# Mutating a minibinder against molybdopterin synthase catalytic subunit

The target was molybdopterin synthase catalytic subunit.

Target sequence: MGQVLFEIVDIPIVVEEVTNKVARREAGAITTFIGTVRELTKGRRTLYLEYEAYETMAVKQLMRIGEEISERWPDAKVAITHRVGRLEIMDIAVVIAVSSPHRKVAYEANEYAIERIKRIVPIWKKEFWEDGTMWIGDQLENTPYPAGKPKKEE

Starting binder sequence: SLMTDEEILEEAKKAFEEKKEEVAKAEPKDRGKIALAFFKRLRELIEKAPEPGDYLIEEIYVLQMSLARLAN

This is the structural model for those sequences.
């Protein structure tokens, strides 16, 4: 009971637990986005990543995304869990589950959610490469912030 | 000792300018460590606020990503 729909965790994400949060009698579709750690191909092999966040603000922004989805797609229900800490290649970093009566809304709202996470949630990654160098990036993967600020969408 | 959000932001901006100069002088391979040291400093500053406000966190995140981009 007492489900938390939007959270940051420091333990492995159980995908089914996230999808169960949005399962409802009136929903005939559930879409699930699973974001995993992949190797970068900039001529360097990734050893591992570490995700960090300003967790309180990150949760607030995840909840804001849920509100935006509710306004645009009133029939959708969304749950989002993002993992922080050290992740290995293929580990799950984020799960987004959306339910709706029919599949079109579930797909559209899920795509909206992941794109908004990349733009407004203060989560960043540290990527450690095989050659001993490292990289730090936001979820936009080198997309510049206008005037030094993350781009926001109203 | 505790600090206000305004005092923390002022210290964060000072640290940003100092780290920006360090990055400019550093070899590319060393810039990531300077950015990490800056991130650690800012987290320590935020911990001095009893209840950090949203504006402080937003401005701190902007400073962090700004330095990371200079260091990459």
């Amino acid at each position: 009971m007492g489900q938390v729909l939007f959270e940051i965790v420091d333990i492995p994400i159980v995908v089914e637990e996230v999808t169960n949060k949005v399962a409802r009698r009136e929903a005939g579709a559930i879409t699930t986005f699973i974001g995993t750690v992949r190797e970068l191909t900039k001529g360097r092999r990734t050893l591992y990543l570490e995700y960090e966040a300003y967790e309180t603000m990150a949760v607030k922004q995840l909840m804001r995304i849920g509100e935006e989805i509710s306004e645009r797609w009133p029939d959708a229900k969304v749950a989002i869990t993002h993992r922080v800490g050290r992740l290995e290649i293929m580990d799950i970093a984020v799960v987004i589950a959306v339910s709706s009566p029919h599949r079109k809304v579930a797909y559209e709202a899920n795509e909206y959610a992941i794109e908004r996470i990349k733009r407004i949630v203060p989560i960043w990654k540290k990527e450690f490469w095989e050659d001993g160098t490292m990289w730090i990036g936001d979820q936009l993967e080198n997309t510049p912030y206008p005037a030094g600020k993350p781009k926001k969408e109203e | 000792s505790l600090m206000t959000d305004e005092e923390i932001l002022e210290e964060a901006k000072k640290a940003f300018e100092e780290k920006k100069e360090e990055v400019a002088k550093a070899e590319p391979k060393d810039r990531g460590k300077i950015a990490l040291a800056f991130f650690k400093r800012l987290r320590e500053l935020i911990e001095k606020a009893p209840e950090p406000g949203d504006y402080l966190i937003e401005e701190i995140y902007v400073l962090q990503m700004s330095l990371a981009r200079l260091a990459n």

Every structure here was predicted and every outcome inferred from those predictions, with nothing measured.

## 1. F39M and D54G

The first mutant combined F39M with D54G and was inferior by the score to the starting binder, which remained the working design. In helix 2, methionine kept phenylalanine's contacts with target W124 and I136. In helix 3, glycine gave up aspartate's salt bridge to target K60 and its contact with target M57. The binder also shifted, bringing its I46 and P52 against target M57 and drawing its I57 off target Y54. Either the lost charge pair or the lost aromatic ring could have been responsible.

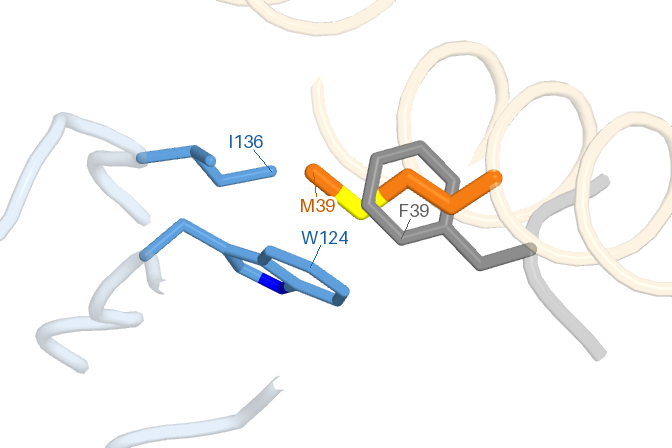
F39M beside target W124 and I136, with the old side chain gray, the new one orange and target residues blue. The close-ups each come from a single predicted structure, whose polar contacts are dashed; only those that persist from model to model count as bonds in the text.

## 2. N72D

N72D was far inferior by the score. The binder's last residue, N72, had rested against target W135 and hydrogen-bonded to the backbone of target I136. The mutant could not be placed reliably, so its contacts were unknown. Aspartate has nearly the same shape as asparagine, which suggested that the added charge or the loss of the amide's hydrogen-bond donor mattered.

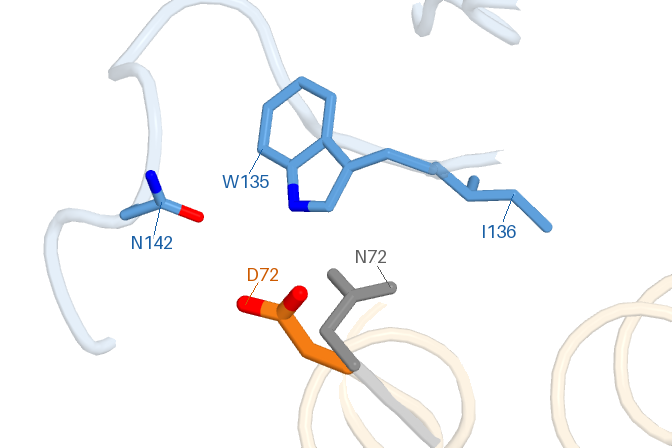
N72D overlaid on the working design's pose, near target W135, I136 and N142.

## 3. Y61V and R69Q

Pairing Y61V with R69Q in helix 3 gave an inferior score. Binder Y61 had lain against target P122 and W124, while binder R69 had formed a salt bridge with target D138 and touched target Y145. No dependable pose emerged. Valine lacks the ring's reach and glutamine lacks the positive charge, but their effects could not be separated here.

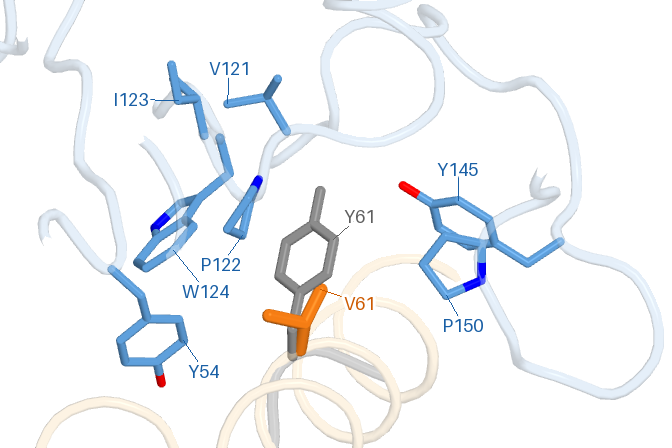
Y61V overlaid on the working design's pose, near target Y54, P122 and W124.

## 4. I57E and V62I

With I57E and V62I, the binder was far inferior by the score. Its I57, in helix 3, had sat against target Y54 and M57, whereas its V62 had no consistent partner. Putting a carboxylate against that largely nonpolar patch was a plausible cost, although the mutant's placement was uncertain and V62I could not be cleared.

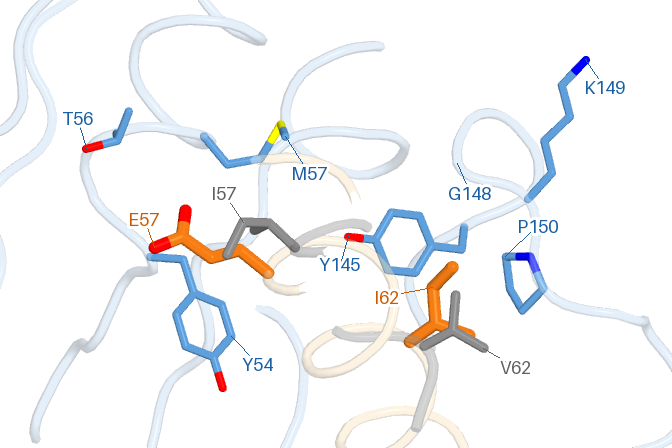
I57E and V62I with target Y54, M57, Y145 and P150.

## 5. Y61S and V62F

The mutant carrying Y61S and V62F also scored as far inferior. Serine was probably too small to cover target P122 and W124 as binder Y61 had. Adding a ring at neighboring position 62 did not rescue the design and may have brought its own penalty. The prediction was too uncertain to show where either side chain went.

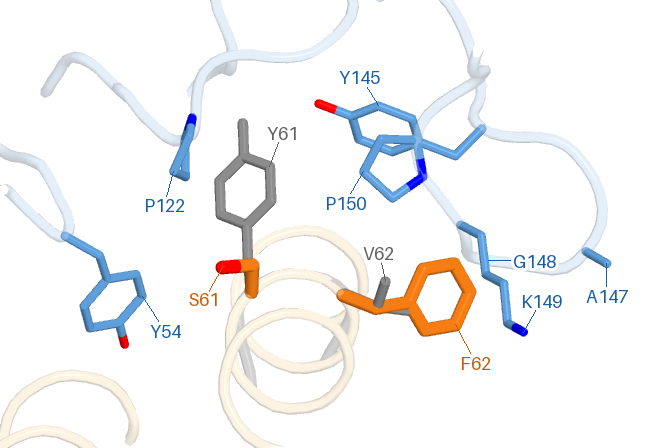
Y61S and V62F overlaid on the working design's pose, near target Y54, P122 and Y145.

## 6. A35K and A68G

A35K together with A68G proved far inferior by the score. Both binder alanines had faced target I136, with A35 grazing it from helix 2 and A68 meeting it more fully from helix 3. The new contacts could not be established. Lysine may have brought unwelcome charge to this hydrophobic spot, while glycine removed a contacting methyl group and may have loosened the helix.

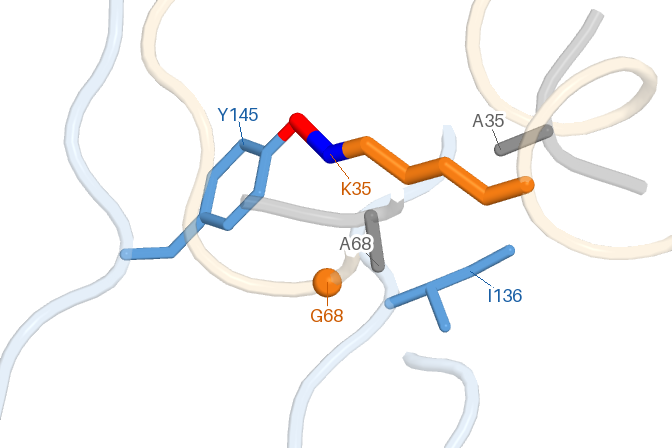
A68G and A35K with target I136 and Y145.

## 7. R43H

By the score, R43H was inferior to the working design. Binder R43, in helix 2, had made only glancing contact with target E52, A53, Y54 and W124, and the mutant had no trustworthy pose. Such light contacts did not readily explain the decline, though arginine's length or its charge near target E52 may have been useful.

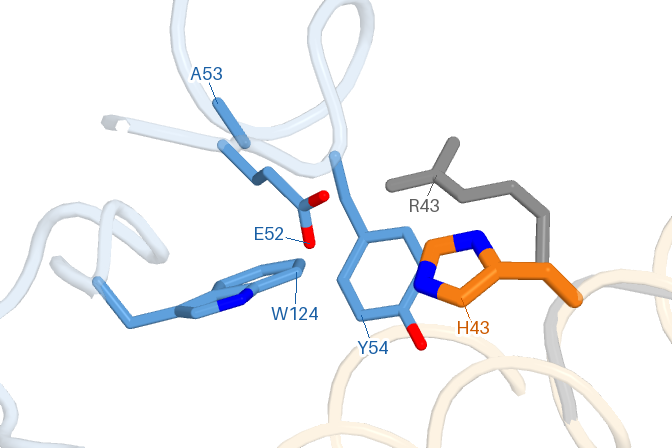
R43H overlaid on the working design's pose, near target E52, A53, Y54 and W124.

## 8. R43I and N72I

Two isoleucine mutations, R43I and N72I, produced a far inferior score. Each replaced a polar binder side chain with a branched hydrocarbon, the first near target E52 and Y54, the second beside target W135 and I136. Losing side-chain hydrogen bonding at either site could have hurt, but the model gave no reliable arrangement in which to check.

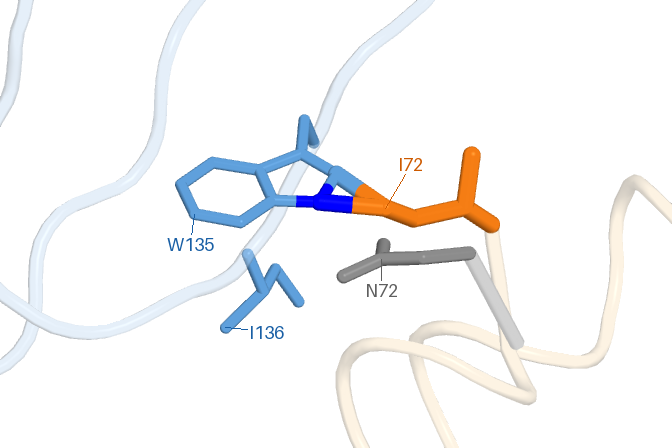
N72I with target W135 and I136.

## 9. R69A and N72Q

R69A with N72Q was inferior by the score. Alanine could not reproduce binder R69's salt bridge to target D138. Glutamine retained the amide of binder N72 but carried it one carbon farther out, perhaps a poorer fit to the backbone of target I136. With two mutations and an unsettled pose, both explanations remained tentative.

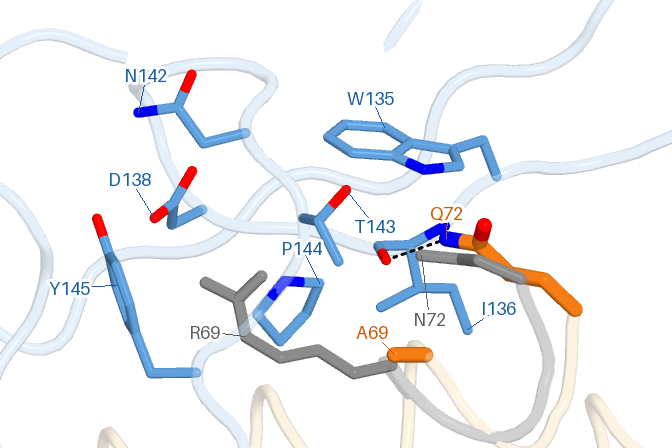
N72Q and R69A with target W135, I136, D138 and Y145.

## 10. I57K and V62I

Combining I57K with V62I left the binder far inferior by the score. As with glutamate at position 57, its placement became uncertain. Poor results with both charges suggested that target Y54 and M57 preferred a hydrophobic partner. Both mutants also carried V62I, however, so the effect of position 57 was not isolated.

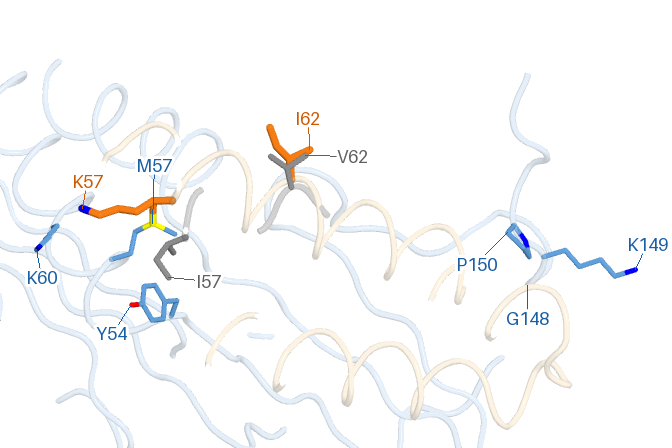
I57K and V62I with target Y54, M57, K60 and P150.

## 11. A35L and L36V

The A35L and L36V mutant scored about level with the working design and was not kept. Binder L35 now leaned on target I136. Binder V36 only brushed target M134 and I136, where leucine had engaged both along with target K126, and binder A68 lost its contact with target I136. The gain at one position may have offset the losses at the others.

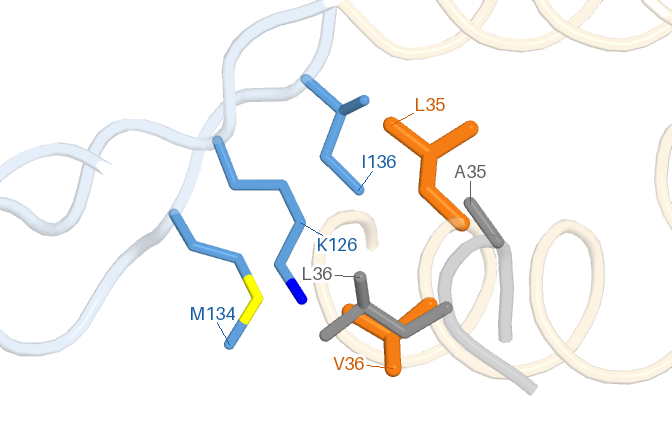
L36V and A35L with target K126, M134 and I136.

## 12. Y61M

Y61M came out inferior by the score. Methionine is long and hydrophobic, but it is flexible and lacks the flat face that binder Y61 had presented to target P122 and W124. Although the new contacts were unresolved, the result suggested that hydrophobicity alone was not enough there.

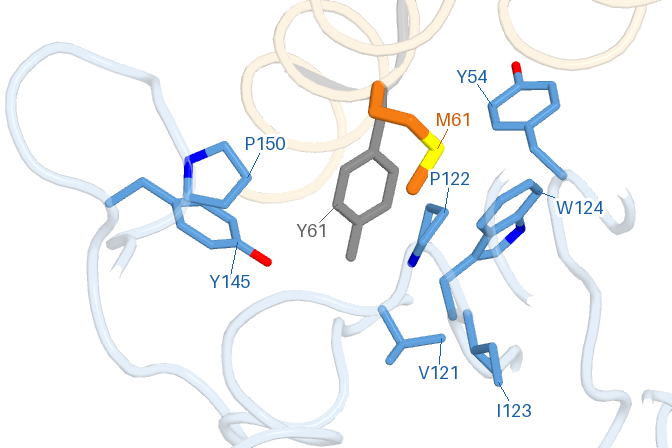
Y61M overlaid on the working design's pose, near target Y54, P122 and W124.

## 13. Y61V

On its own, Y61V was far inferior by the score. The mutant had no reliable placement, but short, branched valine presumably filled the space beside target P122 and W124 even less well than methionine. The decline had been milder when R69Q accompanied this mutation, a difference the contacts did not explain.

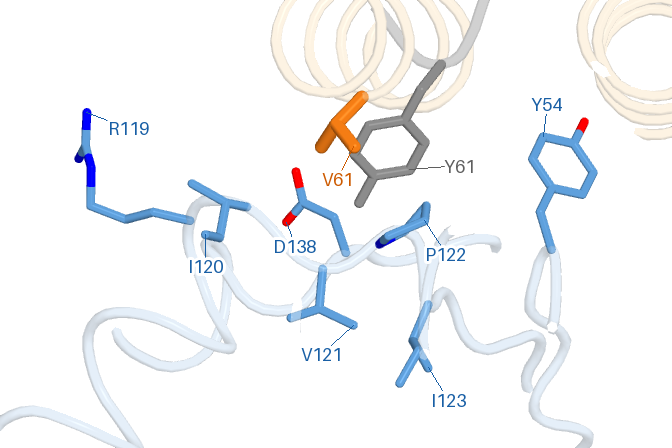
Y61V with target Y54, V121, P122 and I123.

## 14. R43A and E59A

An inferior score followed from R43A and E59A together. Binder R43 had skimmed target E52, A53, Y54 and W124, while binder E59 in helix 3 had no lasting target contact. The pose was uncertain, but the earlier result with R43H made the loss of arginine the likelier cause.

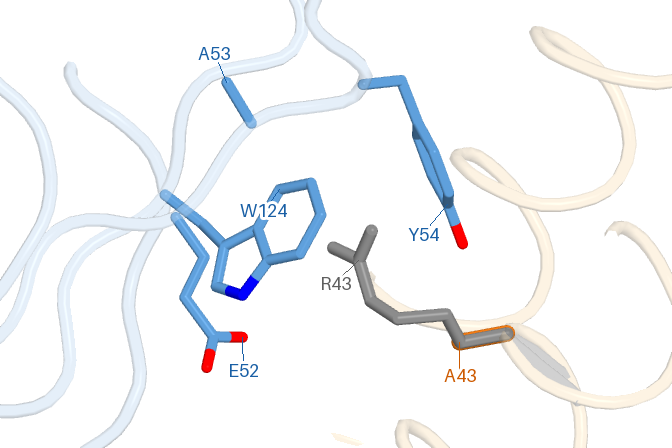
R43A overlaid on the working design's pose, near target E52, A53, Y54 and W124.

## 15. E59Y

E59Y left the score essentially unchanged and was not carried forward. Unlike glutamate, the tyrosine settled against target K149 and P150, and binder Y55 gained contacts with target P150, K151 and K152. These residues lay in a loop near the end of the target chain, and touching more of that loop was not enough to improve the design.

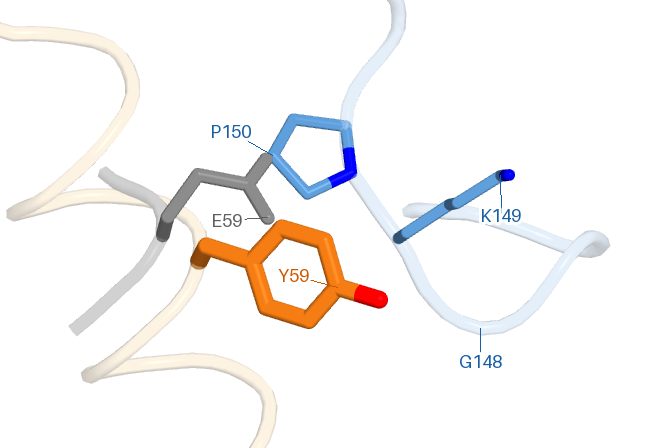
E59Y with target G148, K149 and P150.

## 16. L36F

L36F was far inferior by the score, leaving the starting binder as the working design. Binder L36 had fitted against K126, M134 and I136 on the target's strands. The mutant could not be positioned with confidence, and one reasonable inference was that the larger, rigid ring crowded a space that suited leucine.

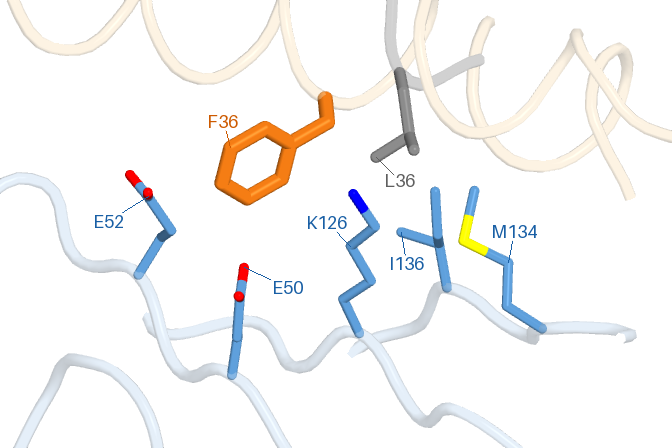
L36F with target K126, M134 and I136.

## 17. L42M and G53S

The mutant with L42M and G53S was superior by the score and became the working design. In helix 2, binder M42 only grazed target Y54, as leucine had, and binder loop position 53 had no regular target contact before or after. Binder L36 even lost its contact with target I136, and binder N72 its hydrogen bond to that residue's backbone. The contacts did not account for the gain, and neither mutation could be credited alone.

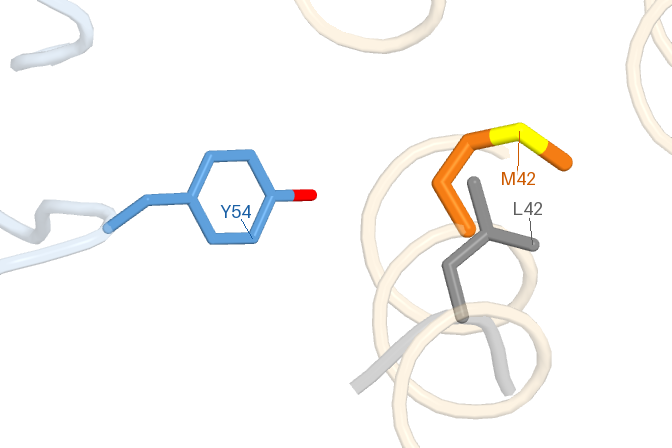
L42M with target Y54.

## 18. E58W

Adding E58W gave a score superior to that of the new working design, and the mutation was kept. In helix 3, glutamate had contacted only target M57. Tryptophan retained that partner and also reached target I120, Y145, K149 and P150, so its broad ring probably helped by spanning the target's helices and terminal loop.

Nearby, binder D54 exchanged contact with target M57 for target P150, and binder Y55 met target K151 and K152. Binder Y61 lost a hydrogen bond to the backbone of target V121.

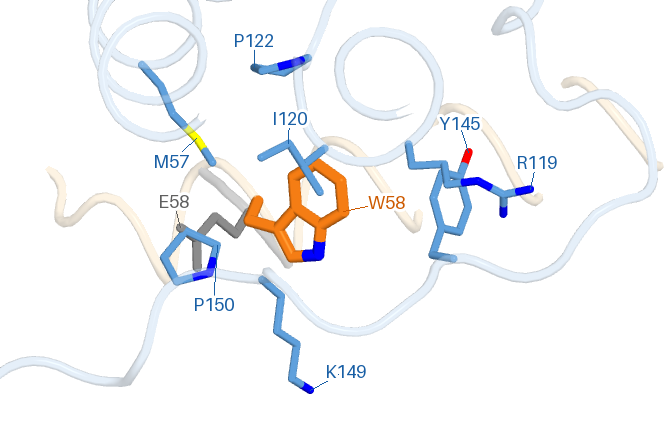
E58W with target M57, I120, Y145, K149 and P150.

## 19. A35V and E47G

A35V and E47G together were superior by the score, and both joined the working design. Binder V35 nestled against target I136, which alanine had scarcely reached. Position 47, also in the binder's helix 2, had no persistent target contact as either glutamate or glycine. Better hydrophobic packing at position 35 was the visible explanation, but a contribution from E47G could not be excluded.

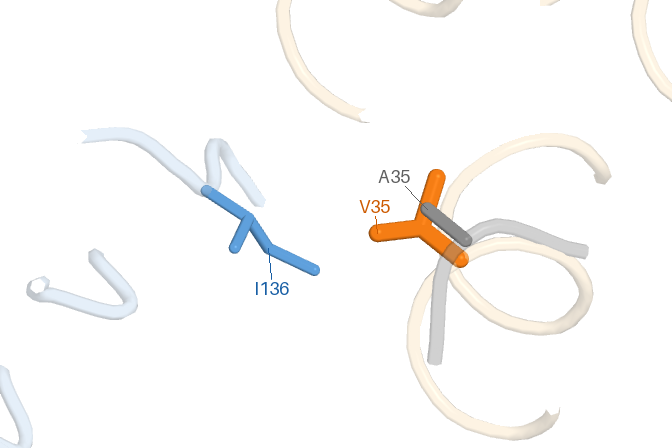
A35V with target I136.

## The final design

The last working design was the best overall. It carried A35V, L42M, E47G, G53S and E58W, and was far superior by the score to the starting binder.

Final binder sequence: SLMTDEEILEEAKKAFEEKKEEVAKAEPKDRGKIVLAFFKRMRELIGKAPEPSDYLIWEIYVLQMSLARLAN

Its interface was predicted with confidence. Binder L36 again touched target I136, and binder N72 again hydrogen-bonded to that residue's backbone. Further hydrogen bonds to the target's backbone ran from binder R43 to A53, from binder Y61 to I123, and from binder R69 to E141 and T143.

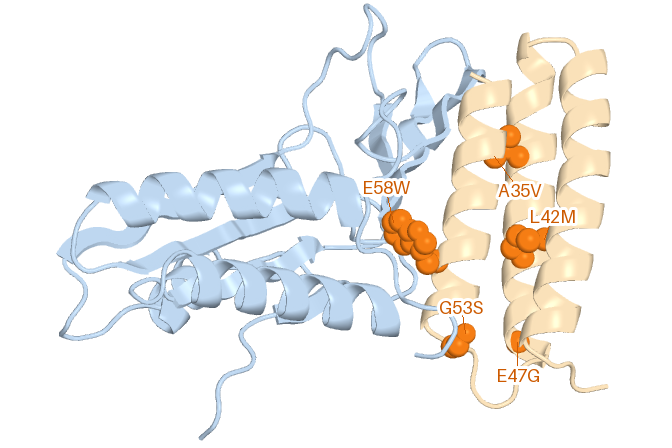
The final complex, with the target pale blue, the binder pale orange and side chains that differ from the start as orange spheres.

## What this target wanted from a binder

The predictions favored well-fitted nonpolar side chains on helices 2 and 3. Binder V35, L36, F39 and A68 surrounded target I136, binder I46 and I57 covered target Y54, and binder F39 and M65 met target W124. Single mutations gave the clearest support to two aromatic binder residues, Y61 against target P122 and W124, and W58 between target M57, I120 and the terminal loop.

Around that core, the predictions favored keeping arginine at binder position 43 and asparagine at 72. The best design also retained binder Q64's hydrogen bond to target Y54, which no mutation tested, and salt bridges from binder D54 and R69 to target K60 and D138, which were tested only in double mutants.

The changes to avoid, by these predictions, were a smaller nonaromatic residue at binder position 61, phenylalanine at 36, aspartate at 72 and a shorter side chain at 43. Paired mutations argued less directly against charge at 35 or 57 and glycine at 54 or 68.